# Designing a minibinder for a DUF6988 family protein

The target is a DUF6988 family protein from Gammaproteobacteria.

Target sequence: MNESVKKAYDLSVAINSALEGVQIPNKDSHFLPTLFHSTVIEHHRSIVTLIDKSLHGSASALVRPLFESYVKGLWFSTCASQSDFNKLRKDKFEKKFGDLVSDIDKVNNNGLAKPKKNYWPTLNSLTHSGAAQLGRKYSGDKITNSHTDDFLKEILDFSGNYALLSCGEIAKLSGNEKSQAAFLSIASEVHGL

Starting binder: MKSLFERIKRKYKKDDVFSGLLRLIAEMFNSRIFSDDDEKEDIKKALRKEFKKYKGEKYKEFK

Computed backbone of the complex, before any changes:
Amino acid sequence: MNESVKKAYDLSVAINSALEGVQIPNKDSHFLPTLFHSTVIEHHRSIVTLIDKSLHGSASALVRPLFESYVKGLWFSTCASQSDFNKLRKDKFEKKFGDLVSDIDKVNNNGLAKPKKNYWPTLNSLTHSGAAQLGRKYSGDKITNSHTDDFLKEILDFSGNYALLSCGEIAKLSGNEKSQAAFLSIASEVHGL
Amino acid sequence: MKSLFERIKRKYKKDDVFSGLLRLIAEMFNSRIFSDDDEKEDIKKALRKEFKKYKGEKYKEFK
């Protein structure tokens, strides 16, 4: 577990370094999605910190908010209209999470030529199940440290992957070439690319 | 016939190379949740090829 926490912490540090000093264009289509992606990155750091402090229940509770914020960041950068941005600023934006996922699916899957698994309905189901479903997968036996370690590794990997994707989305929205190169370097090193 | 990365780039032909790579990495992460190992390996192979090409040739689109 200590090695997994160290790798996750190093990832969080690398993400923040990649985005250091980055400026986002001052318009709703760029600034508002960045706030959601920044929240993803913060939740990842919080999950790592909580796991390092053996606060596993609190860490697990952040997995769903982390993923929901990533989806909202994508939705507002790919699907939202100016009316949607106006509603968000007034704290009047209301849309079911499943509809956000469905809208993103339409944009991302359009033009791929063959039937494929629909990633977003399964991810929407995971959002409703969150860390509880991950925990059931790895804690079906007696509660042991090694069983808990497999579950915590999955939480660290899941949250790290989406924090890294949010880093890439911020780098995209900024147009900052240094941050974009840093993101690709991190992804290459972490995932053997 | 054509690599998965090239199909994604053609689909989003107005996107720059960074956007295409980001999309491909996102697909890799999303597919891990669904345990399609063959698709994951195809995506990883495409990513390695594109990273090697741009690292070796200096990334013009990153300036």
């Amino acid at each position: 577990m200590n090695e997994s926490v160290k790798k996750a912490y190093d990832l969080s540090v690398a993400i923040n370094s990649a985005l250091e000093g980055v400026q986002i264009p001052n318009k709703d289509s760029h600034f508002l999605p960045t706030l959601f992606h920044s929240t993803v990155i913060e939740h990842h750091r919080s999950i790592v910190t909580l796991i390092d402090k053996s606060l596993h229940g609190s860490a697990s509770a952040l997995v769903r908010p982390l993923f929901e914020s990533y989806v909202k960041g994508l939705w507002f950068s790919t699907c939202a209209s100016q009316s949607d941005f106006n509603k968000l600023r007034k704290d009047k934006f209301e849309k079911k999470f499943g509809d956000l996922v469905s809208d993103i699916d339409k944009v991302n899957n359009n033009g791929l030529a063959k039937p494929k698994k629909n990633y977003w309905p399964t991810l929407n189901s995971l959002t409703h199940s969150g860390a509880a479903q991950l925990g059931r997968k790895y804690s079906g036996d007696k509660i042991t440290n090694s069983h808990t370690d497999d579950f915590l590794k999955e939480i660290l990997d899941f949250s790290g992957n989406y924090a890294l994707l949010s880093c890439g989305e911020i780098a995209k929205l900024s147009g900052n070439e240094k941050s974009q190169a840093a993101f690709l370097s991190i992804a290459s090193e972490v995932h053997g690319l | 016939m054509k690599s998965l990365f090239e199909r994604i780039k053609r689909k989003y032909k107005k996107d720059d190379v960074f956007s295409g790579l980001l999309r491909l990495i996102a697909e890799m992460f999303n597919s891990r949740i669904f345990s399609d190992d063959d698709e994951k390996e195809d995506i990883k192979k495409a990513l390695r090829k594109e990273f090697k090409k741009y690292k070796g040739e200096k990334y013009k689109e990153f300036k």

Every structure and outcome here is computed, with nothing measured by experiment.

## F34W/F62S

In which direction does F34W/F62S push predicted binding? Nowhere, to speak of. The binder's loop residue 34 trades one target partner for another: phenylalanine rests on Y119, tryptophan on K114. Neither residue at 62 keeps a steady contact. The starting binder remains the working design.

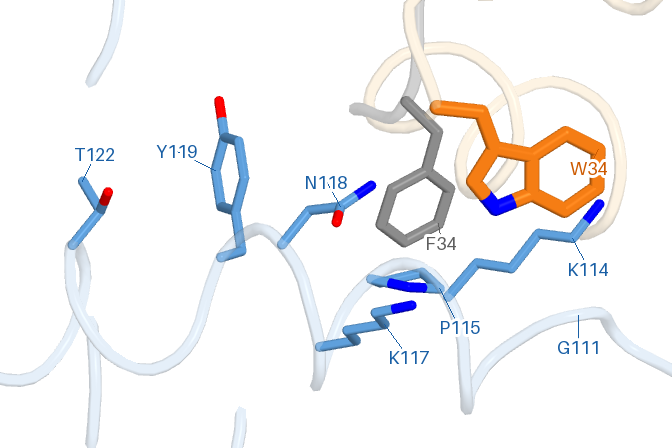
F34W near the target's K114 and Y119, with the old side chain gray, the new one orange and target residues blue. Throughout, dashed lines are the polar contacts of just the one model drawn; a bond that most other predictions lack is treated as absent in the text.

## A26N

What is the predicted binding consequence of A26N? Decline. A26, in the binder's second helix, sits against the target's L165, and with asparagine no reliable pose emerges. In this setting, a larger, polar group may be hard to accommodate beside the leucine. The mutation is dropped.

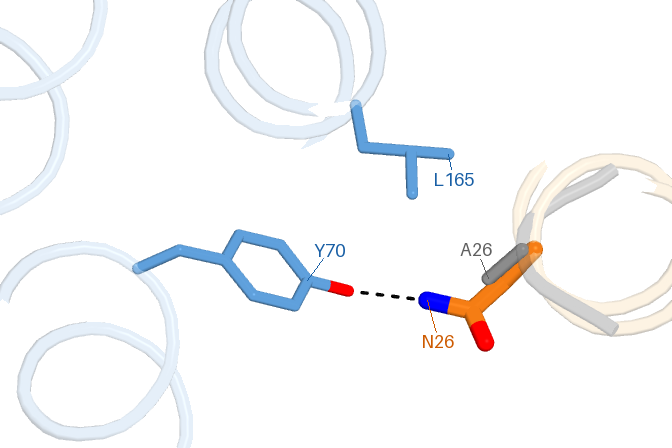
A26N with the target's Y70 and L165.

## F29W/F51I

Is F29W/F51I modelled as a better binder, a worse one or an equivalent? Better. In helix 2, F29 lies against the target's N161, L164, L165 and H191. Tryptophan instead meets F158, N161 and Y162, and hydrogen-bonds to Y162, a combination suited to its broad ring and NH group. In helix 3, F51 covers the target's L184, S188 and L193, whereas isoleucine only grazes the last two.

The pose shifts, and the binder's F18 and M28 lose the target's G168 and L193, respectively. Neither mutation can be credited alone, and both enter the working design.

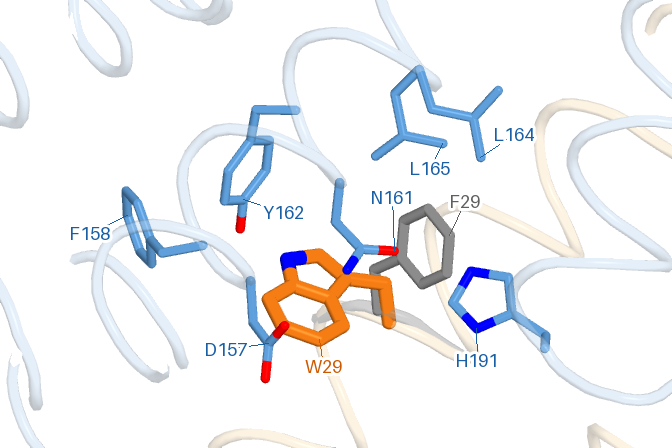
F29W among the target's F158, N161, Y162, L164, L165 and H191.

## Y12Q/R32N

Is Y12Q/R32N expected to weaken or strengthen binding? Neither; it is about steady. Positions 12 and 32, in helices 1 and 2, hold no lasting target contact before or after, which may explain the tolerance. A few contacts appear elsewhere, including a hydrogen bond from the binder's R23 to the target's N108 backbone, but the working design stands.

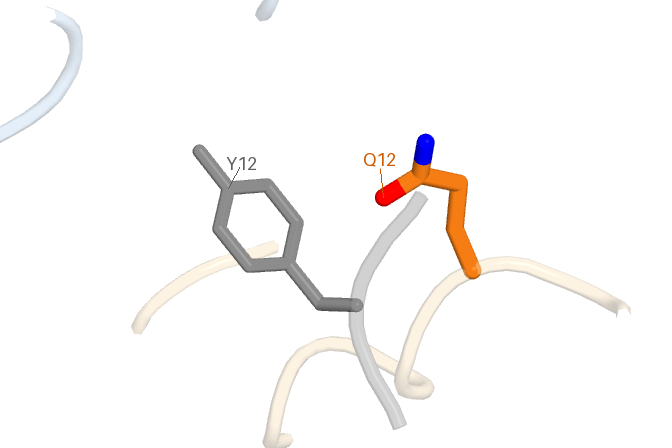
Y12Q, with the old binder laid onto the new pose and no target residue near enough to draw.

## F18M/I51L

Which way does F18M/I51L move computed binding? Downward. F18, in helix 2, nestles among the target's A171, K172, Q180, F183 and L184. Methionine keeps all but A171, while leucine at 51 settles against the target's L184 and L193. A flexible chain may fill F18's site less well than a flat ring, though the two effects cannot be separated. Neither mutation is kept.

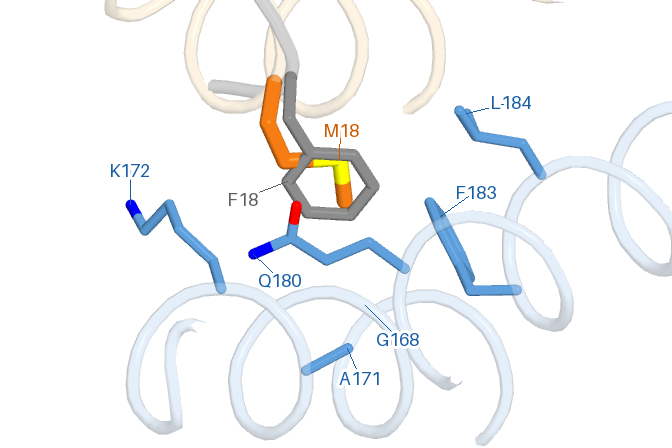
F18M with the target's A171, K172, Q180, F183 and L184.

## F18E

What does F18E mean for predicted binding? A steep decline. The ring's five target partners give way to a complex that cannot be modelled with confidence. The target's K172 offers an opposite charge, but burying a carboxylate beside its A171, F183 and L184 probably costs too much. F18 stays.

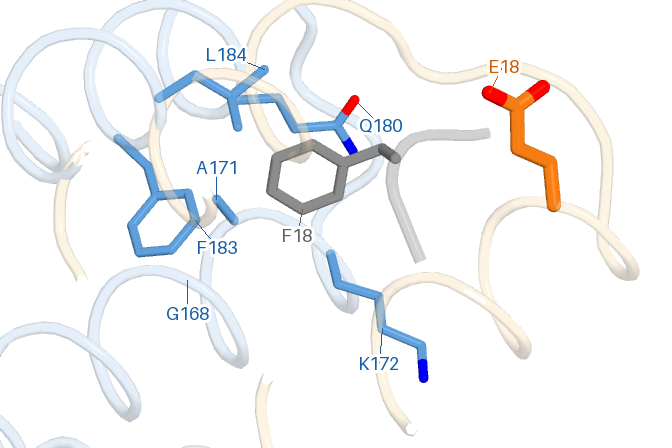
F18E laid onto the earlier design's pose, near the target's A171, K172, F183 and L184.

## L22E/I51L/Y54F

Does L22E/I51L/Y54F give a better, worse or equivalent predicted binder? A far worse one, with no dependable pose. L22, in helix 2, normally lies against the target's G168, E169, K172 and F183, so glutamate would bring an acid next to both another acid and a nonpolar ring. That makes it a plausible culprit, but the lightly engaged I51 also changes, as does Y54, which rests on the target's L184. All three are discarded.

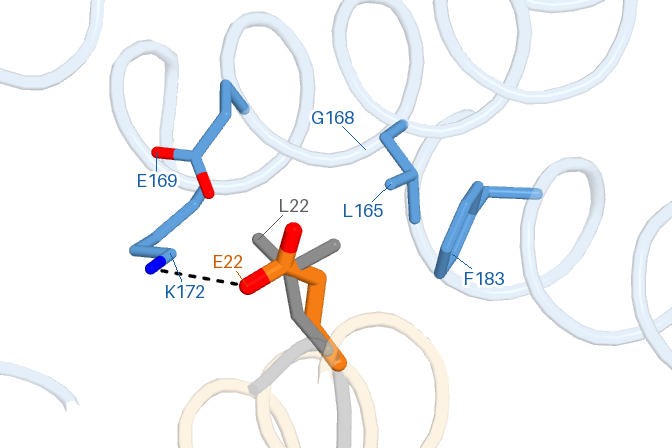
L22E with the target's G168, E169, K172 and F183.

## K44Q

Does K44Q weaken or strengthen the modelled interaction? Neither, really. Both side chains lean from helix 3 onto the target's L193. Glutamine adds a hydrogen bond to the target's H191 backbone, perhaps worth little because water can satisfy the same groups. The working design keeps K44.

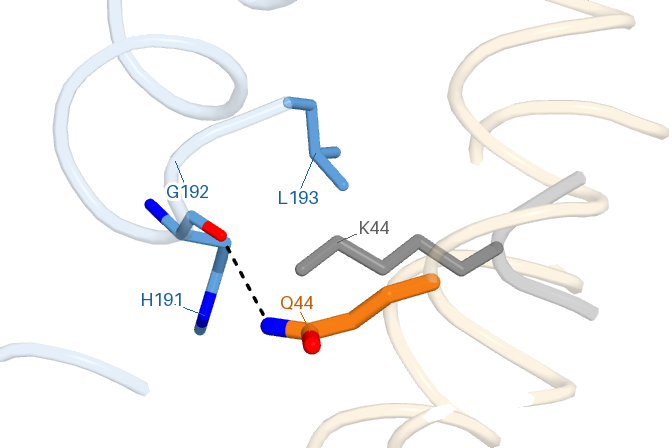
K44Q beside the target's H191, G192 and L193.

## R23P

Where does R23P send predicted binding? Down. R23 hydrogen-bonds to the target's N108, while sitting near the like charge of its K172. Proline removes that repulsion but makes no steady contact. It also lacks a backbone NH and may distort helix 2, which carries much of the interface. It is not adopted.

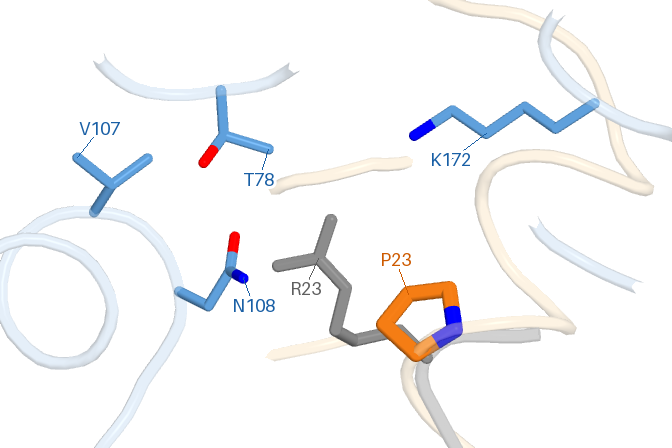
R23P near the target's N108 and K172.

## F34D

What verdict describes the computed effect of F34D on binding? Improvement. The loop phenylalanine lies against the target's K114 and N118. Aspartate stays against K114 and forms a salt bridge with it, suggesting that this lysine is better met by an opposite charge than by a ring. Elsewhere, the binder's R32 gains a hydrogen bond to the target's Y119, and I51 contacts its L193. F34D joins the working design.

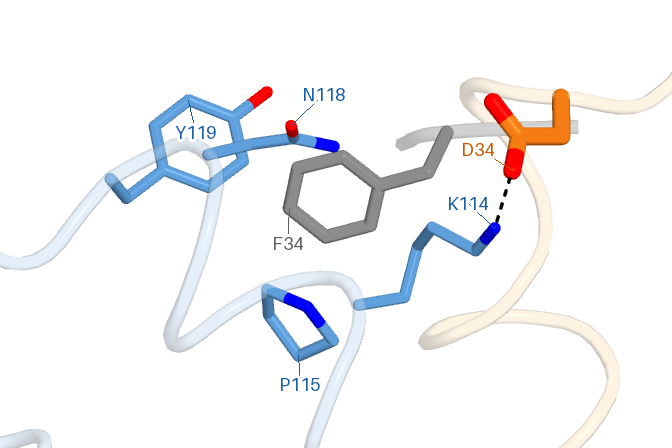
F34D with the target's K114, P115, N118 and Y119.

## R23M/I25V/A26N

How does R23M/I25V/A26N rate as a predicted binder: better, worse or equivalent? Better. All three positions lie in helix 2. Methionine gives up arginine's contact with the target's N108 and only brushes N110 and E169. Valine, though smaller than isoleucine, adds the target's nonpolar L165 and A187 to the existing F183 contact. Residue 26 leaves L165, and its new amide hydrogen-bonds to the target's N110 backbone.

Meanwhile, the binder's N30 loses its own bond to that backbone, and R32 forms a salt bridge with the target's D157. A26N alone was unfavorable in the starting binder, so its effect appears to depend on its surroundings. The three are carried forward together, with the credit undivided.

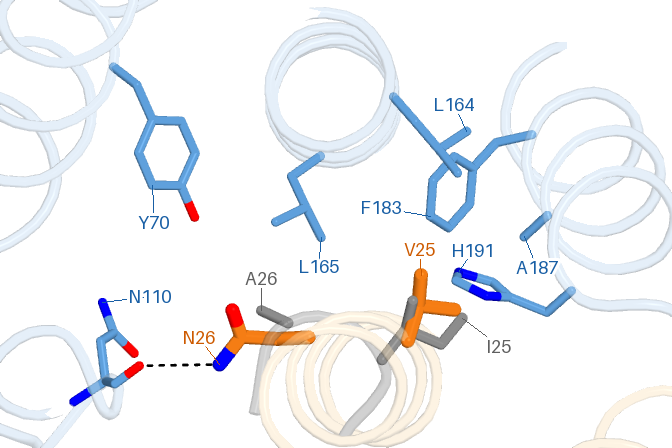
I25V and A26N with the target's N110, L165, F183 and A187.

## L22I/M28A

Should we expect L22I/M28A to weaken or strengthen binding? Neither; the prediction barely moves. Isoleucine preserves leucine's contacts with the target's G168, E169 and F183 and adds K172. Farther along helix 2, alanine still reaches the target's H191, so methionine's length seems dispensable. The working design is unchanged.

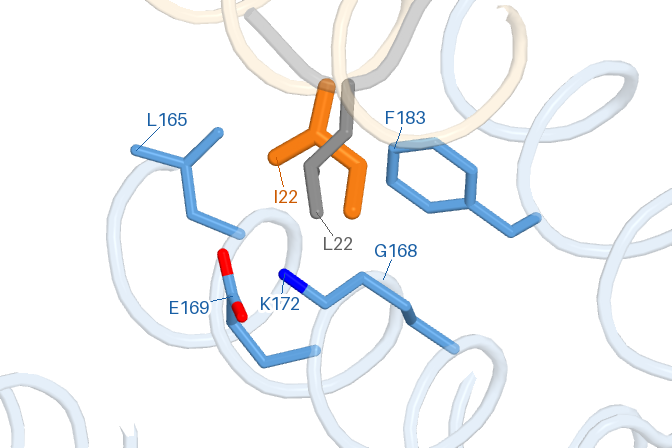
L22I among the target's G168, E169, K172 and F183.

## M23F

In which direction does M23F push modelled binding? Sharply downward. Methionine skims the target's N110 and E169, and phenylalanine skims its N108, N109 and N110. A rigid, bulky ring may suit this polar loop poorly, and the binder's I33 also loses the target's K114, but the contacts do not explain so large a drop. M23 stays.

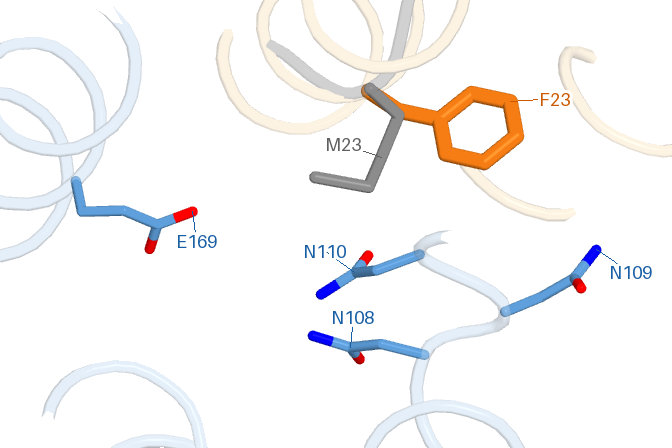
M23F beside the target's N108, N109, N110 and E169.

## L21R/R32Y

What is the expected consequence of L21R/R32Y for binding? A large decline, leaving no trustworthy pose. Two well-matched helix 2 contacts are at stake: arginine replaces a leucine resting on the target's L184, and tyrosine cannot reproduce R32's salt bridge with the target's D157. Either could be responsible, and both are set aside.

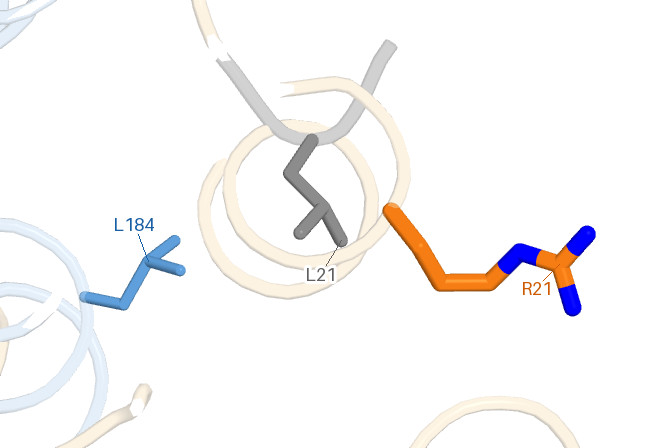
L21R laid onto the earlier design's pose, beside the target's L184.

## K14R/Y54K/F62Y

Is K14R/Y54K/F62Y predicted to bind better, worse or about the same? Far worse. Arginine at loop position 14 remains a positive charge near the target's K172, and tyrosine at 62 makes only a glancing new contact with its E177. Lysine at 54 still touches the target's L184 but loses tyrosine's hydrogen bond to Q180. Nearby, the binder's I51 and K55 let go of the target's L184 and S185, respectively. A loosened helix 3 is a reasonable inference, though no mutation is isolated. None is retained.

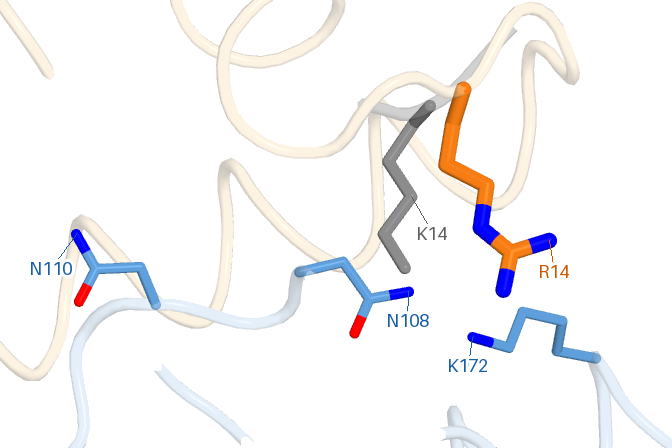
K14R near the target's N108, N110 and K172.

## N30Q/D34E

Does N30Q/D34E weaken or strengthen computed binding? Neither; it holds roughly level. In helix 2, N30 lightly touches the target's G111, K114 and P115, while the longer glutamine rests on P115. Glutamate at 34 preserves the salt bridge to the target's K114, suggesting that charge matters more than length here. The working design keeps N30 and D34.

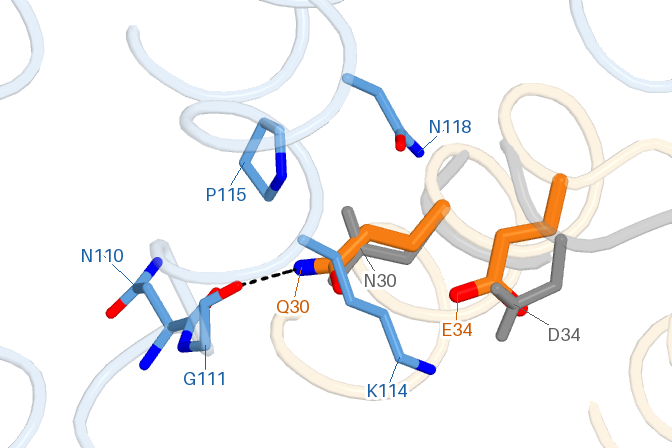
N30Q and D34E with the target's G111, K114 and P115.

## K11L

Which way does K11L shift predicted binding? Downward. From helix 1, lysine just reaches the target's N108 and N109, and leucine just reaches N109. Such slender contacts leave the decline unexplained, and K11 is kept.

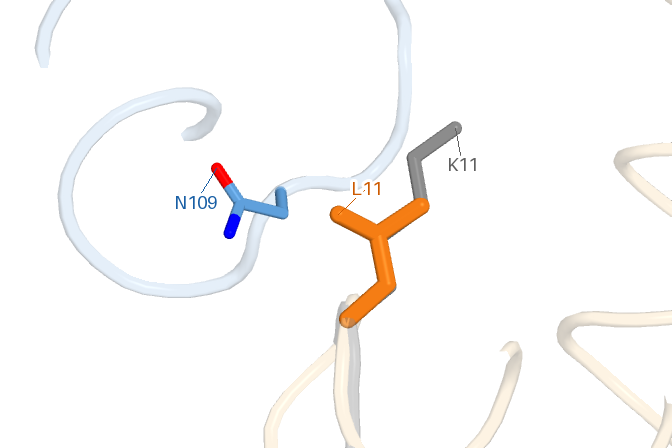
K11L beside the target's N109.

## R23M/I25V/A26N/F29W/F34D/F51I

These six mutations make up the best design, which has a confidently modelled interface and is predicted to bind far better than the starting binder.

Final binder: MKSLFERIKRKYKKDDVFSGLLMLVNEMWNSRIDSDDDEKEDIKKALRKEIKKYKGEKYKEFK

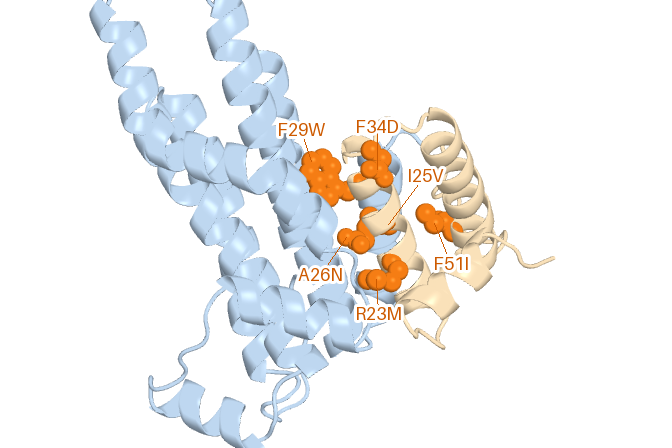
The final complex, with the target pale blue, the binder pale orange and side chains that differ from the start as orange spheres.

What, then, does this target want? The predictions favor a largely nonpolar face on the binder's helix 2: an aromatic ring at 18 against the target's A171, F183 and L184, with aliphatic side chains at 21, 22 and 25 covering L184, F183 and L165. Tryptophan at 29, introduced alongside I51, both contacts and hydrogen-bonds to the target's Y162. Helix 3 supports this face, with binder residues 44, 47 and 48 on the target's L193, and I51 and Y54 on its L184.

Around that core, the models favor matched polar partners. An acid at binder position 34 pairs with the target's K114, the clearest gain from a single mutation. The best design also pairs its R32, N26 and Y54 with the target's D157, N110 backbone and Q180, respectively, though N26 depends on context.

The predictions argue against a charge at 18 and against proline or phenylalanine at 23. Less certainly, since other mutations came along, they disfavor charges at 21, 22 and 54. Even a lightly engaged position such as 11 or 23 can be costly to change.